# Designing a minibinder for ribosomal protein uS15

The target is small ribosomal subunit protein uS15 from Picrophilus torridus.

Target sequence: MARMHTRKRGRSGSKRIEVRERPSWIQYSDDEIKEMIVKMRKQGMTKSMIGIRLRDQYAIPGTRPVLHMKLGQVLKENNLESDVPEDLQALIERYKRAMKHLSLNKHDMNNKRKAQLIMSKMLRLIRYYKRTSRLPQDWSLERVLQ

Starting binder: QGELDYLIMLAQNLAQHVKQMVAAGENPFADEYTRLVAELERAIAEEDADGMRAVMMQLFRLIDKQLATNPKFDSIMDADDELHH

In silico complex, binder last:
Amino acid sequence: MARMHTRKRGRSGSKRIEVRERPSWIQYSDDEIKEMIVKMRKQGMTKSMIGIRLRDQYAIPGTRPVLHMKLGQVLKENNLESDVPEDLQALIERYKRAMKHLSLNKHDMNNKRKAQLIMSKMLRLIRYYKRTSRLPQDWSLERVLQ
Amino acid sequence: QGELDYLIMLAQNLAQHVKQMVAAGENPFADEYTRLVAELERAIAEEDADGMRAVMMQLFRLIDKQLATNPKFDSIMDADDELHH
């Protein structure tokens, strides 16, 4: 009976030039990997965190060698890519979590102070990115917070 | 509902931030900030979601204008975060 995984490499594949960007131990289909990425993004993870999680927890070395797509392309196909630099995006997500927590726990003064500090950092970073043309001048923080 | 509660908390946090900026002194937009905060606080008390959104948009536009003309904010933030990005 034919042994498919290794002993038939020379017969079934016949000297193909393989791009060794897709390790054989990956147990997930392309669609399953995309679903993992979408789920992690909806949970608020940055692209950097998603890449680390794919590598460390799922043994997926990257989207480029496996899907032949950048991680940003996968997110864009699912309307989850942001035009906002990652450090600003992370601050926005932290602020939104703090505001959601405060809406349920209005007496948490430490979290209230932390939210004030995050707001200050976001505003300064937004000014910097508008000055260096990495954000449009008409970009609005209010729209992304709501 | 939860969306209104979130919006109210956001509006309150922005109002407090603006009050702190005005209280720090020497703010050329202090009169306009004071007026907009009063409008925002009225919208909060009335639970007027559309009013809160409109006033918050005006506040963010004014903050952006102030930050473009206030070099001390630029100098404080530029050094550390920019060098890593």
């Amino acid at each position: 009976m034919a042994r498919m995984h290794t002993r038939k490499r020379g017969r079934s594949g016949s000297k193909r030039i393989e791009v060794r960007e897709r390790p054989s131990w990956i147990q997930y289909s392309d669609d399953e990997i995309k679903e993992m990425i979408v789920k992690m993004r909806k949970q608020g993870m940055t692209k950097s965190m998603i890449g680390i999680r794919l590598r460390d927890q799922y043994a997926i070395p990257g989207t480029r060698p496996v899907l032949h797509m950048k991680l940003g392309q996968v997110l864009k196909e699912n309307n989850l890519e942001s035009d906002v630099p990652e450090d600003l995006q992370a601050l926005i997500e932290r602020y939104k979590r703090a505001m959601k927590h405060l809406s349920l726990n209005k007496h948490d003064m430490n979290n209230k102070r932390k939210a004030q500090l995050i707001m200050s950092k976001m505003l300064r970073l937004i000014r910097y990115y508008k000055r260096t043309s990495r954000l449009p001048q008409d970009w609005s923080l209010e729209r992304v917070l709501q | 509902q939860g969306e209104l509660d979130y919006l109210i908390m956001l509006a309150q946090n922005l109002a407090q931030h603006v009050k702190q900026m005005v209280a720090a002194g020497e703010n050329p937009f202090a009169d306009e900030y004071t007026r907009l905060v009063a409008e925002l606080e009225r919208a909060i008390a009335e639970e007027d979601a559309d009013g809160m959104r409109a006033v918050m948009m005006q506040l963010f536009r004014l903050i952006d204008k102030q930050l473009a003309t206030n070099p001390k904010f630029d100098s404080i933030m530029d050094a550390d975060d920019e060098l890593h990005h």

All structures and binding effects here are computed rather than measured, so they may be mistaken.

## 1. M9A and D78L

Binder M9, in helix 1, rests against target L102, S103 and K106, while D78, in helix 4, forms a salt bridge with target R131. The predicted outcome for target engagement is an improvement, making this the best design so far.

A9 still touches target L102 and S103, and L78 lies against target S120, K121 and R124 as the pose shifts. Leucine may suit the hydrocarbon stems of those basic side chains, but either substitution could be responsible.

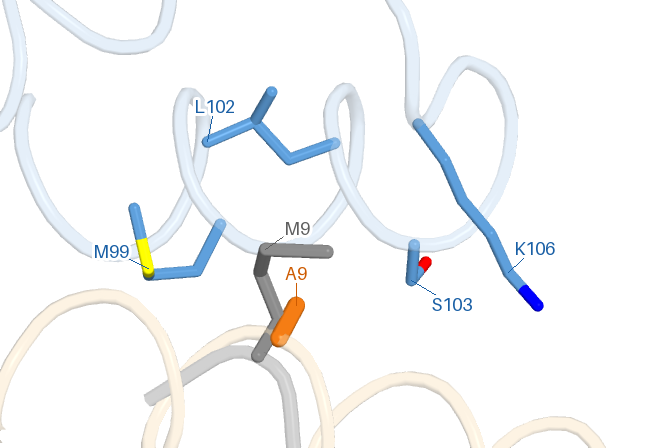
M9A beside target M99, L102, S103 and K106, with the old side chain gray, the new one orange and target residues blue. Only one of the repeated predictions is pictured each time, with dashes for its possible hydrogen bonds; the description keeps to bonds found in a majority of the models.

## 2. F60R and L67M

In binder helix 3, F60 contacts target M119, L141 and E142, and L67 contacts target L123 and R127. The short version for this pair: binding is expected to be far worse, so neither is kept.

The mutant cannot be placed reliably on the target. Putting charged arginine into a largely nonpolar patch is a plausible cause.

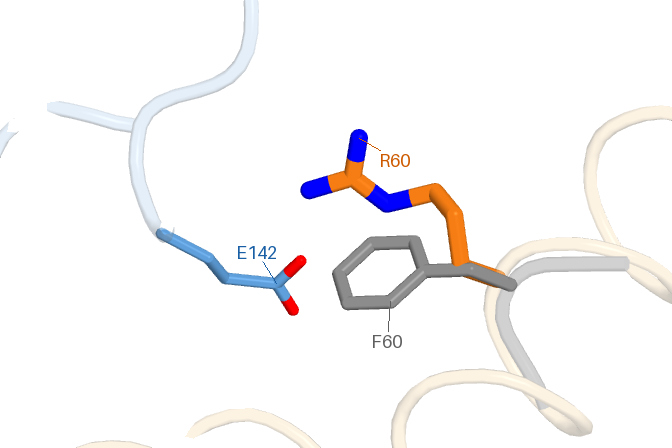
F60R near target E142, with the old binder superimposed on the new pose.

## 3. D5S and L78Y

Binder D5, in helix 1, grazes target S103, and L78 sits against target S120, K121 and R124. Swap in serine and tyrosine and the mutant is predicted to bind much like the best design so far, which stays.

S5 settles against target S103, while Y78 only brushes target R124. Small gains and losses may cancel.

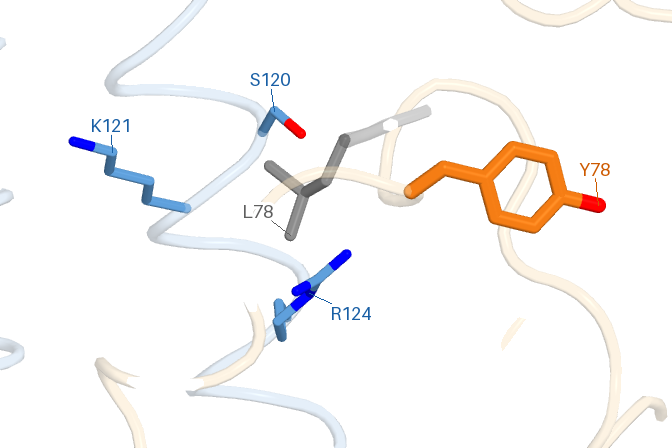
L78Y with target S120, K121 and R124.

## 4. H17R and D74Y

Binder H17, in helix 1, hydrogen-bonds to target Q116 and touches M119, S120 and L123. D74, in helix 4, leans on target R124. The modelled outcome for engagement is a large loss, and the pair is dropped.

R17 reaches target Q116 and S120 but leaves M119 and L123, while Y74 meets target R124 and R127. Binder N13 also loses its hydrogen bond to target Q116. Uncovering the nonpolar patch may account for part of the cost.

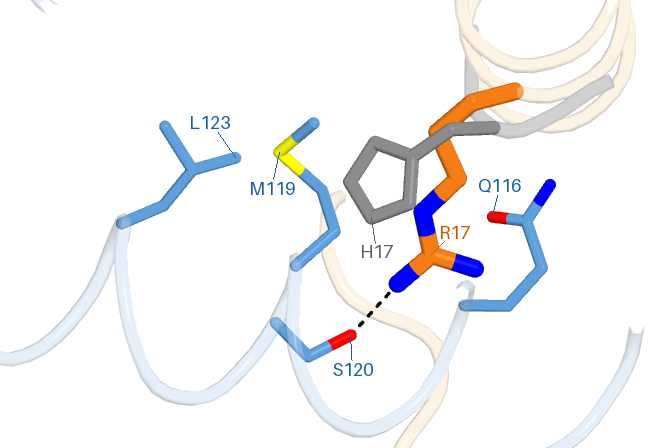
H17R with target Q116, M119, S120 and L123.

## 5. Y6M and M56T

Binder Y6, in helix 1, lies on target M99 and K100 and hydrogen-bonds to the L145 backbone. M56, in helix 3, skims target Q146. In short, predicted binding is far worse, and the mutant is set aside.

M6 touches target M99, K100 and S103, while T56 has no lasting contact. Methionine lacks tyrosine's hydroxyl, and binder L10 also parts from target M99 and L145, so this end of helix 1 may lose its anchor.

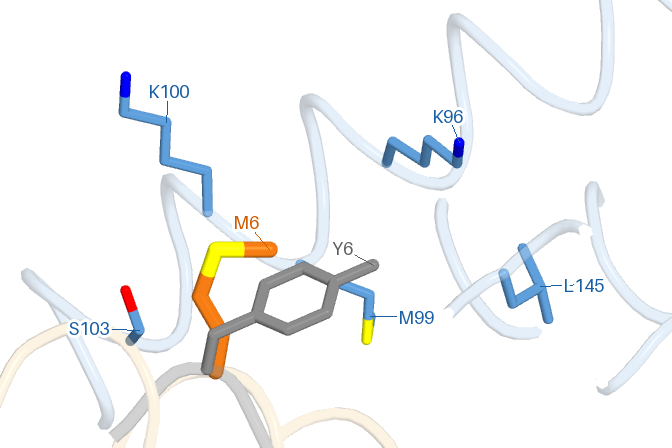
Y6M with target K96, M99, K100, S103 and L145.

## 6. M56D, M57G and D74Q

Binder M56 just reaches target Q146, its helix 3 neighbor M57 rests on target E142, and D74 touches target R124. Make these swaps and the binder ends up far weaker in the prediction, so none is retained.

No dependable binding arrangement emerges. Glycine may destabilize the helix, and aspartate may repel target E142, but there are no contacts to check this against.

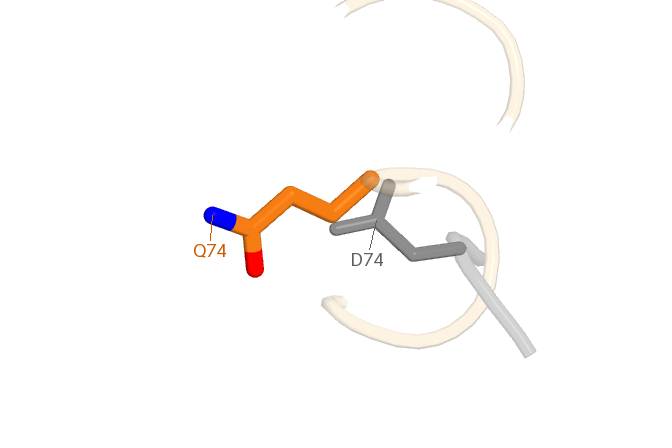
D74Q, with the old binder overlaid on the new pose and no target residue close enough to draw.

## 7. F60W and D81E

Binder F60 sits against target M119, L141 and E142, whereas D81, in helix 4, has no consistent partner. The computed outcome for engagement is essentially no change, and the best design so far stands.

W60 keeps those contacts and adds target L123, while E81 grazes target R124. The patch appears to accept a larger aromatic ring without rewarding it.

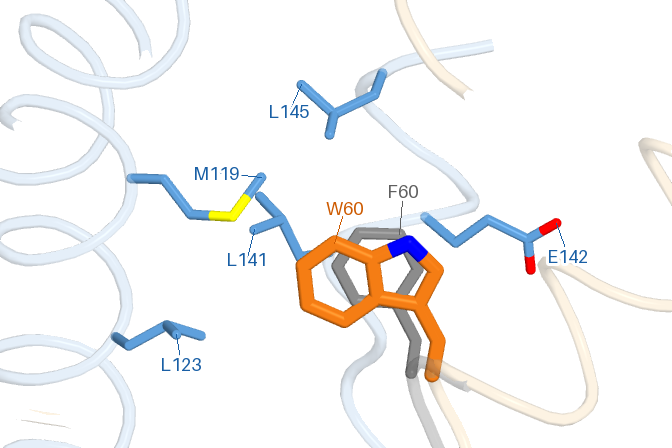
F60W with target M119, L123, L141, E142 and L145.

## 8. L14W and H17N

In binder helix 1, L14 lightly touches target M119, while H17 hydrogen-bonds to target Q116 and covers M119, S120 and L123. The short version: binding is expected to be worse, so both are discarded.

W14 hydrogen-bonds to target Y95 and reaches M119, L123, L141 and L145. N17 holds target Q116 and M119 but gives up S120 and L123. Tryptophan may crowd binder N13, which loses its packing against target Y95, or asparagine may be too small and polar.

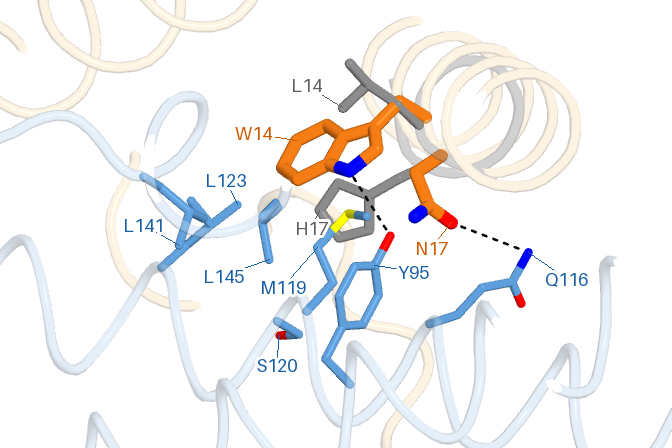
H17N and L14W with target Y95, Q116, M119, L123, L141 and L145.

## 9. Y6E and D74F

Binder Y6 links target M99 and K100 with the L145 backbone, and D74 rests on target R124. Swap in glutamate and phenylalanine and the result is a far weaker predicted binder, which is not kept.

Its position on the target is uncertain. Losing the tyrosine could explain both this and the Y6M mutant, although D74F may contribute.

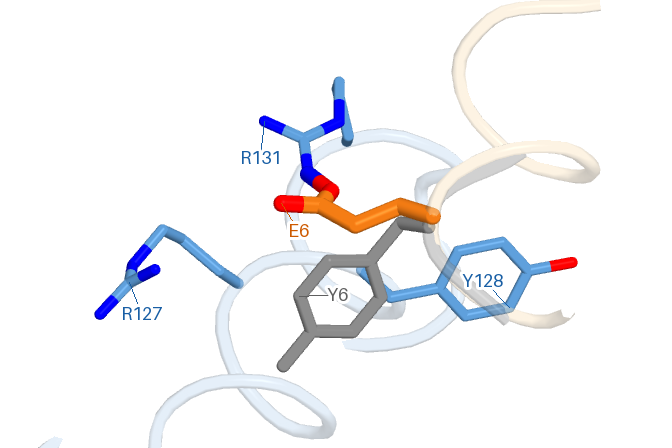
Y6E near target R127, Y128 and R131, with the old binder superimposed on the new pose.

## 10. H17F and L67M

Binder H17 hydrogen-bonds to target Q116 and contacts M119, S120 and L123, while L67 meets target L123 and R127. The predicted outcome for engagement is an improvement, and this becomes the best design so far.

F17 forfeits the hydrogen bond but touches the same residues. M67 adds target I126 and bonds through its backbone to target R127. Better nonpolar coverage around target L123 probably helps, though the credit cannot be divided. The result also suggests F60R was the problem in mutant 2.

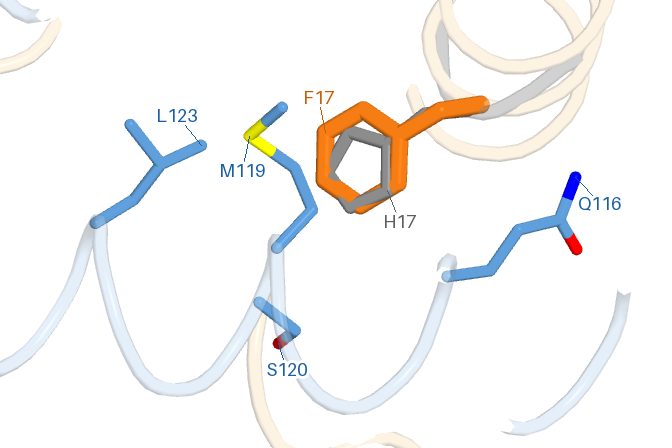
H17F with target Q116, M119, S120 and L123.

## 11. N13Y, M57H and D74Y

Binder N13, in helix 1, hydrogen-bonds to target Y95 and touches M99. M57 brushes target E142 and L145, and D74 now forms salt bridges with target R127 and R131. In brief, modelled binding is far worse, and nothing carries forward.

Y13 spreads across target Y95, M99, A115, Q116 and M119 but loses the Y95 hydrogen bond. H57 bonds to target E142, and Y74 lies on target L123, R124 and R127. Crowding at position 13 or the lost salt bridges may outweigh the added contacts.

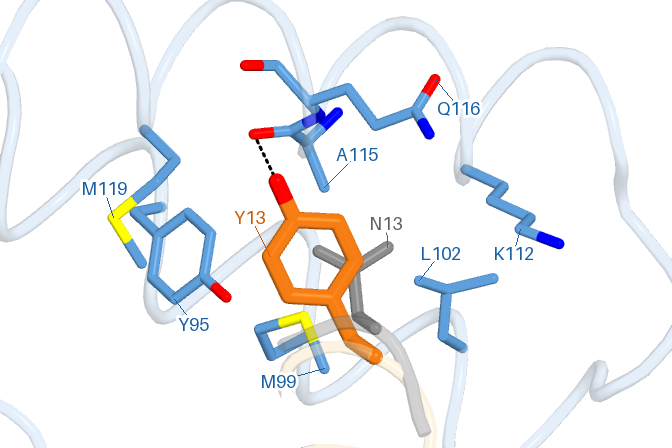
N13Y with target Y95, M99, A115, Q116 and M119.

## 12. N13Q, R61K and L83A

Binder N13 contacts target Y95 and M99, R61 in helix 3 has no stable partner, and loop residue L83 skims target R113 and L117. Swap in all three and predicted binding ends up about level with the best design so far, which remains.

Q13 trades the hydrogen bond with target Y95 for one to the K112 backbone. K61 stays unengaged, and A83 touches target L117. A slightly longer amide seems tolerable at position 13.

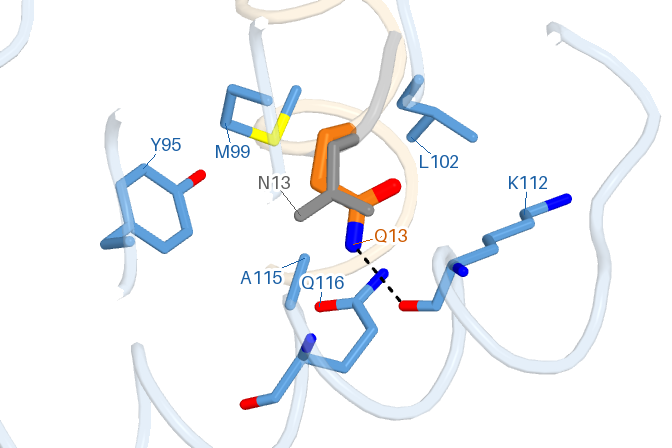
N13Q with target Y95, M99, K112, A115 and Q116.

## 13. F60W and L83D

Binder F60 now rests on target L141, V144 and L145, and L83 grazes target R113 and L117. The computed outcome for engagement is no real change, so neither is adopted.

W60 covers target M119, L123, L141 and E142, and D83 forms a salt bridge with target K121. Such a bridge from a loop may be too exposed or mobile to add much.

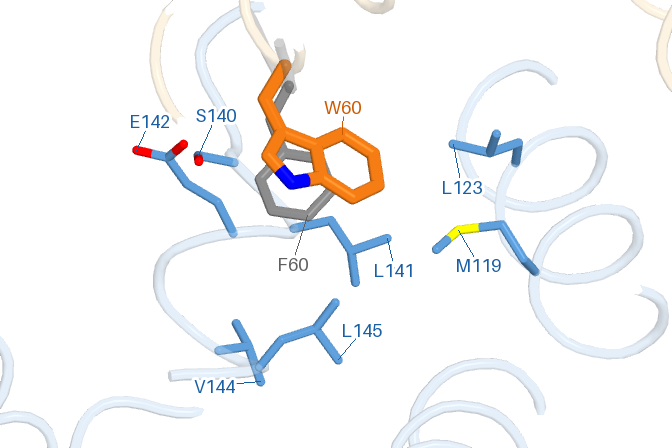
F60W with target M119, L123, L141, E142, V144 and L145.

## 14. D5R, L10R and D81E

Binder D5 brushes target S103, L10 in helix 1 contacts target Y95, V144 and L145, and D81 has no regular partner. The short version for this trio: binding is expected to be better, giving a new best design so far.

R10 lies along target M99 and L145 and forms a salt bridge with E142. R5 only skims target S103 and L104, as E81 does target L117. R10's combination of packing and charge pairing is the likeliest explanation, but no mutant isolates it.

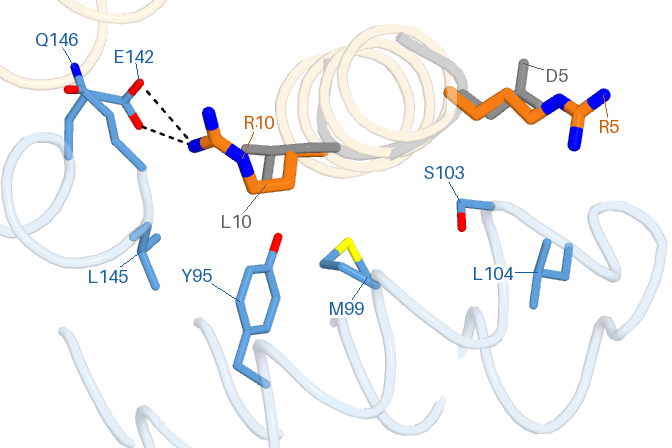
L10R and D5R with target Y95, M99, S103, L104, E142 and L145.

## 15. N13Q, M57S and F60W

Binder N13 bonds to target Y95 and Q116 and touches M99, M57 rests on target E142, and F60 meets target M119, L141 and E142. With these swaps, the mutant is predicted to bind about as well as the best design so far, which is retained.

Q13 and W60 keep the same partners, and S57 hydrogen-bonds to target E142, while binder R10 loses its salt bridge there. One polar interaction may simply replace another.

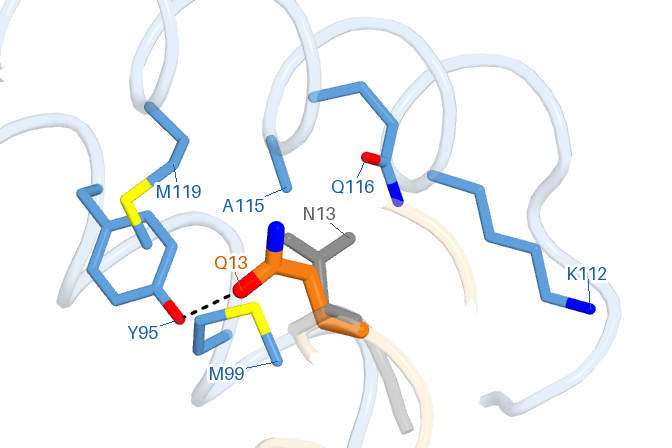
N13Q with target Y95, M99, K112, A115, Q116 and M119.

## The best design and what the target wants

Mutant 14 is best overall, with predicted binding far better than the start. It carries D5R, M9A, L10R, H17F, L67M, D78L and D81E.

Final sequence: QGELRYLIARAQNLAQFVKQMVAAGENPFADEYTRLVAELERAIAEEDADGMRAVMMQLFRLIDKQMATNPKFDSIMLADEELHH

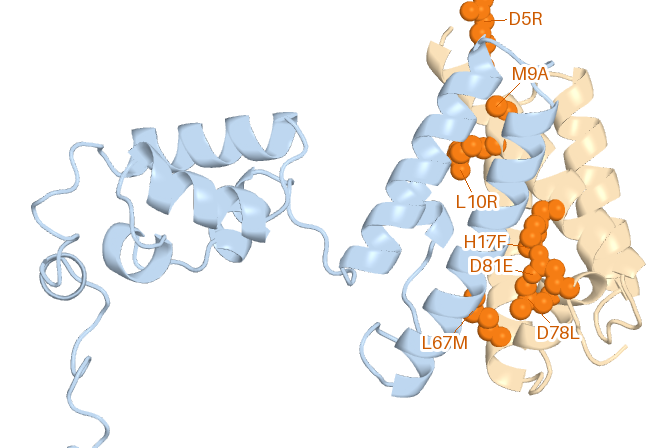
The final complex, with the target pale blue, the binder pale orange and side chains that differ from the start as orange spheres.

The predictions favor a nonpolar center, with binder F17, F60, I63, M67, F73 and M77 together covering target M119, L123, I126 and L141. Position 60 accepts phenylalanine or tryptophan. Along binder helix 1, they favor tyrosine at 6 to reach the target L145 backbone, a small residue at 9, arginine at 10 beside target E142, and an amide at 13 near target Y95. Acidic binder residues D64 and D74 complement target K130 and R127.

The predictions disfavor mutants that replace binder Y6 or D74, put arginine at 17 or 60, combine tryptophan at 14 with asparagine at 17, or place a bulky ring at 13 or glycine at 57. Because substitutions always come in groups here, each of these preferences is an inference.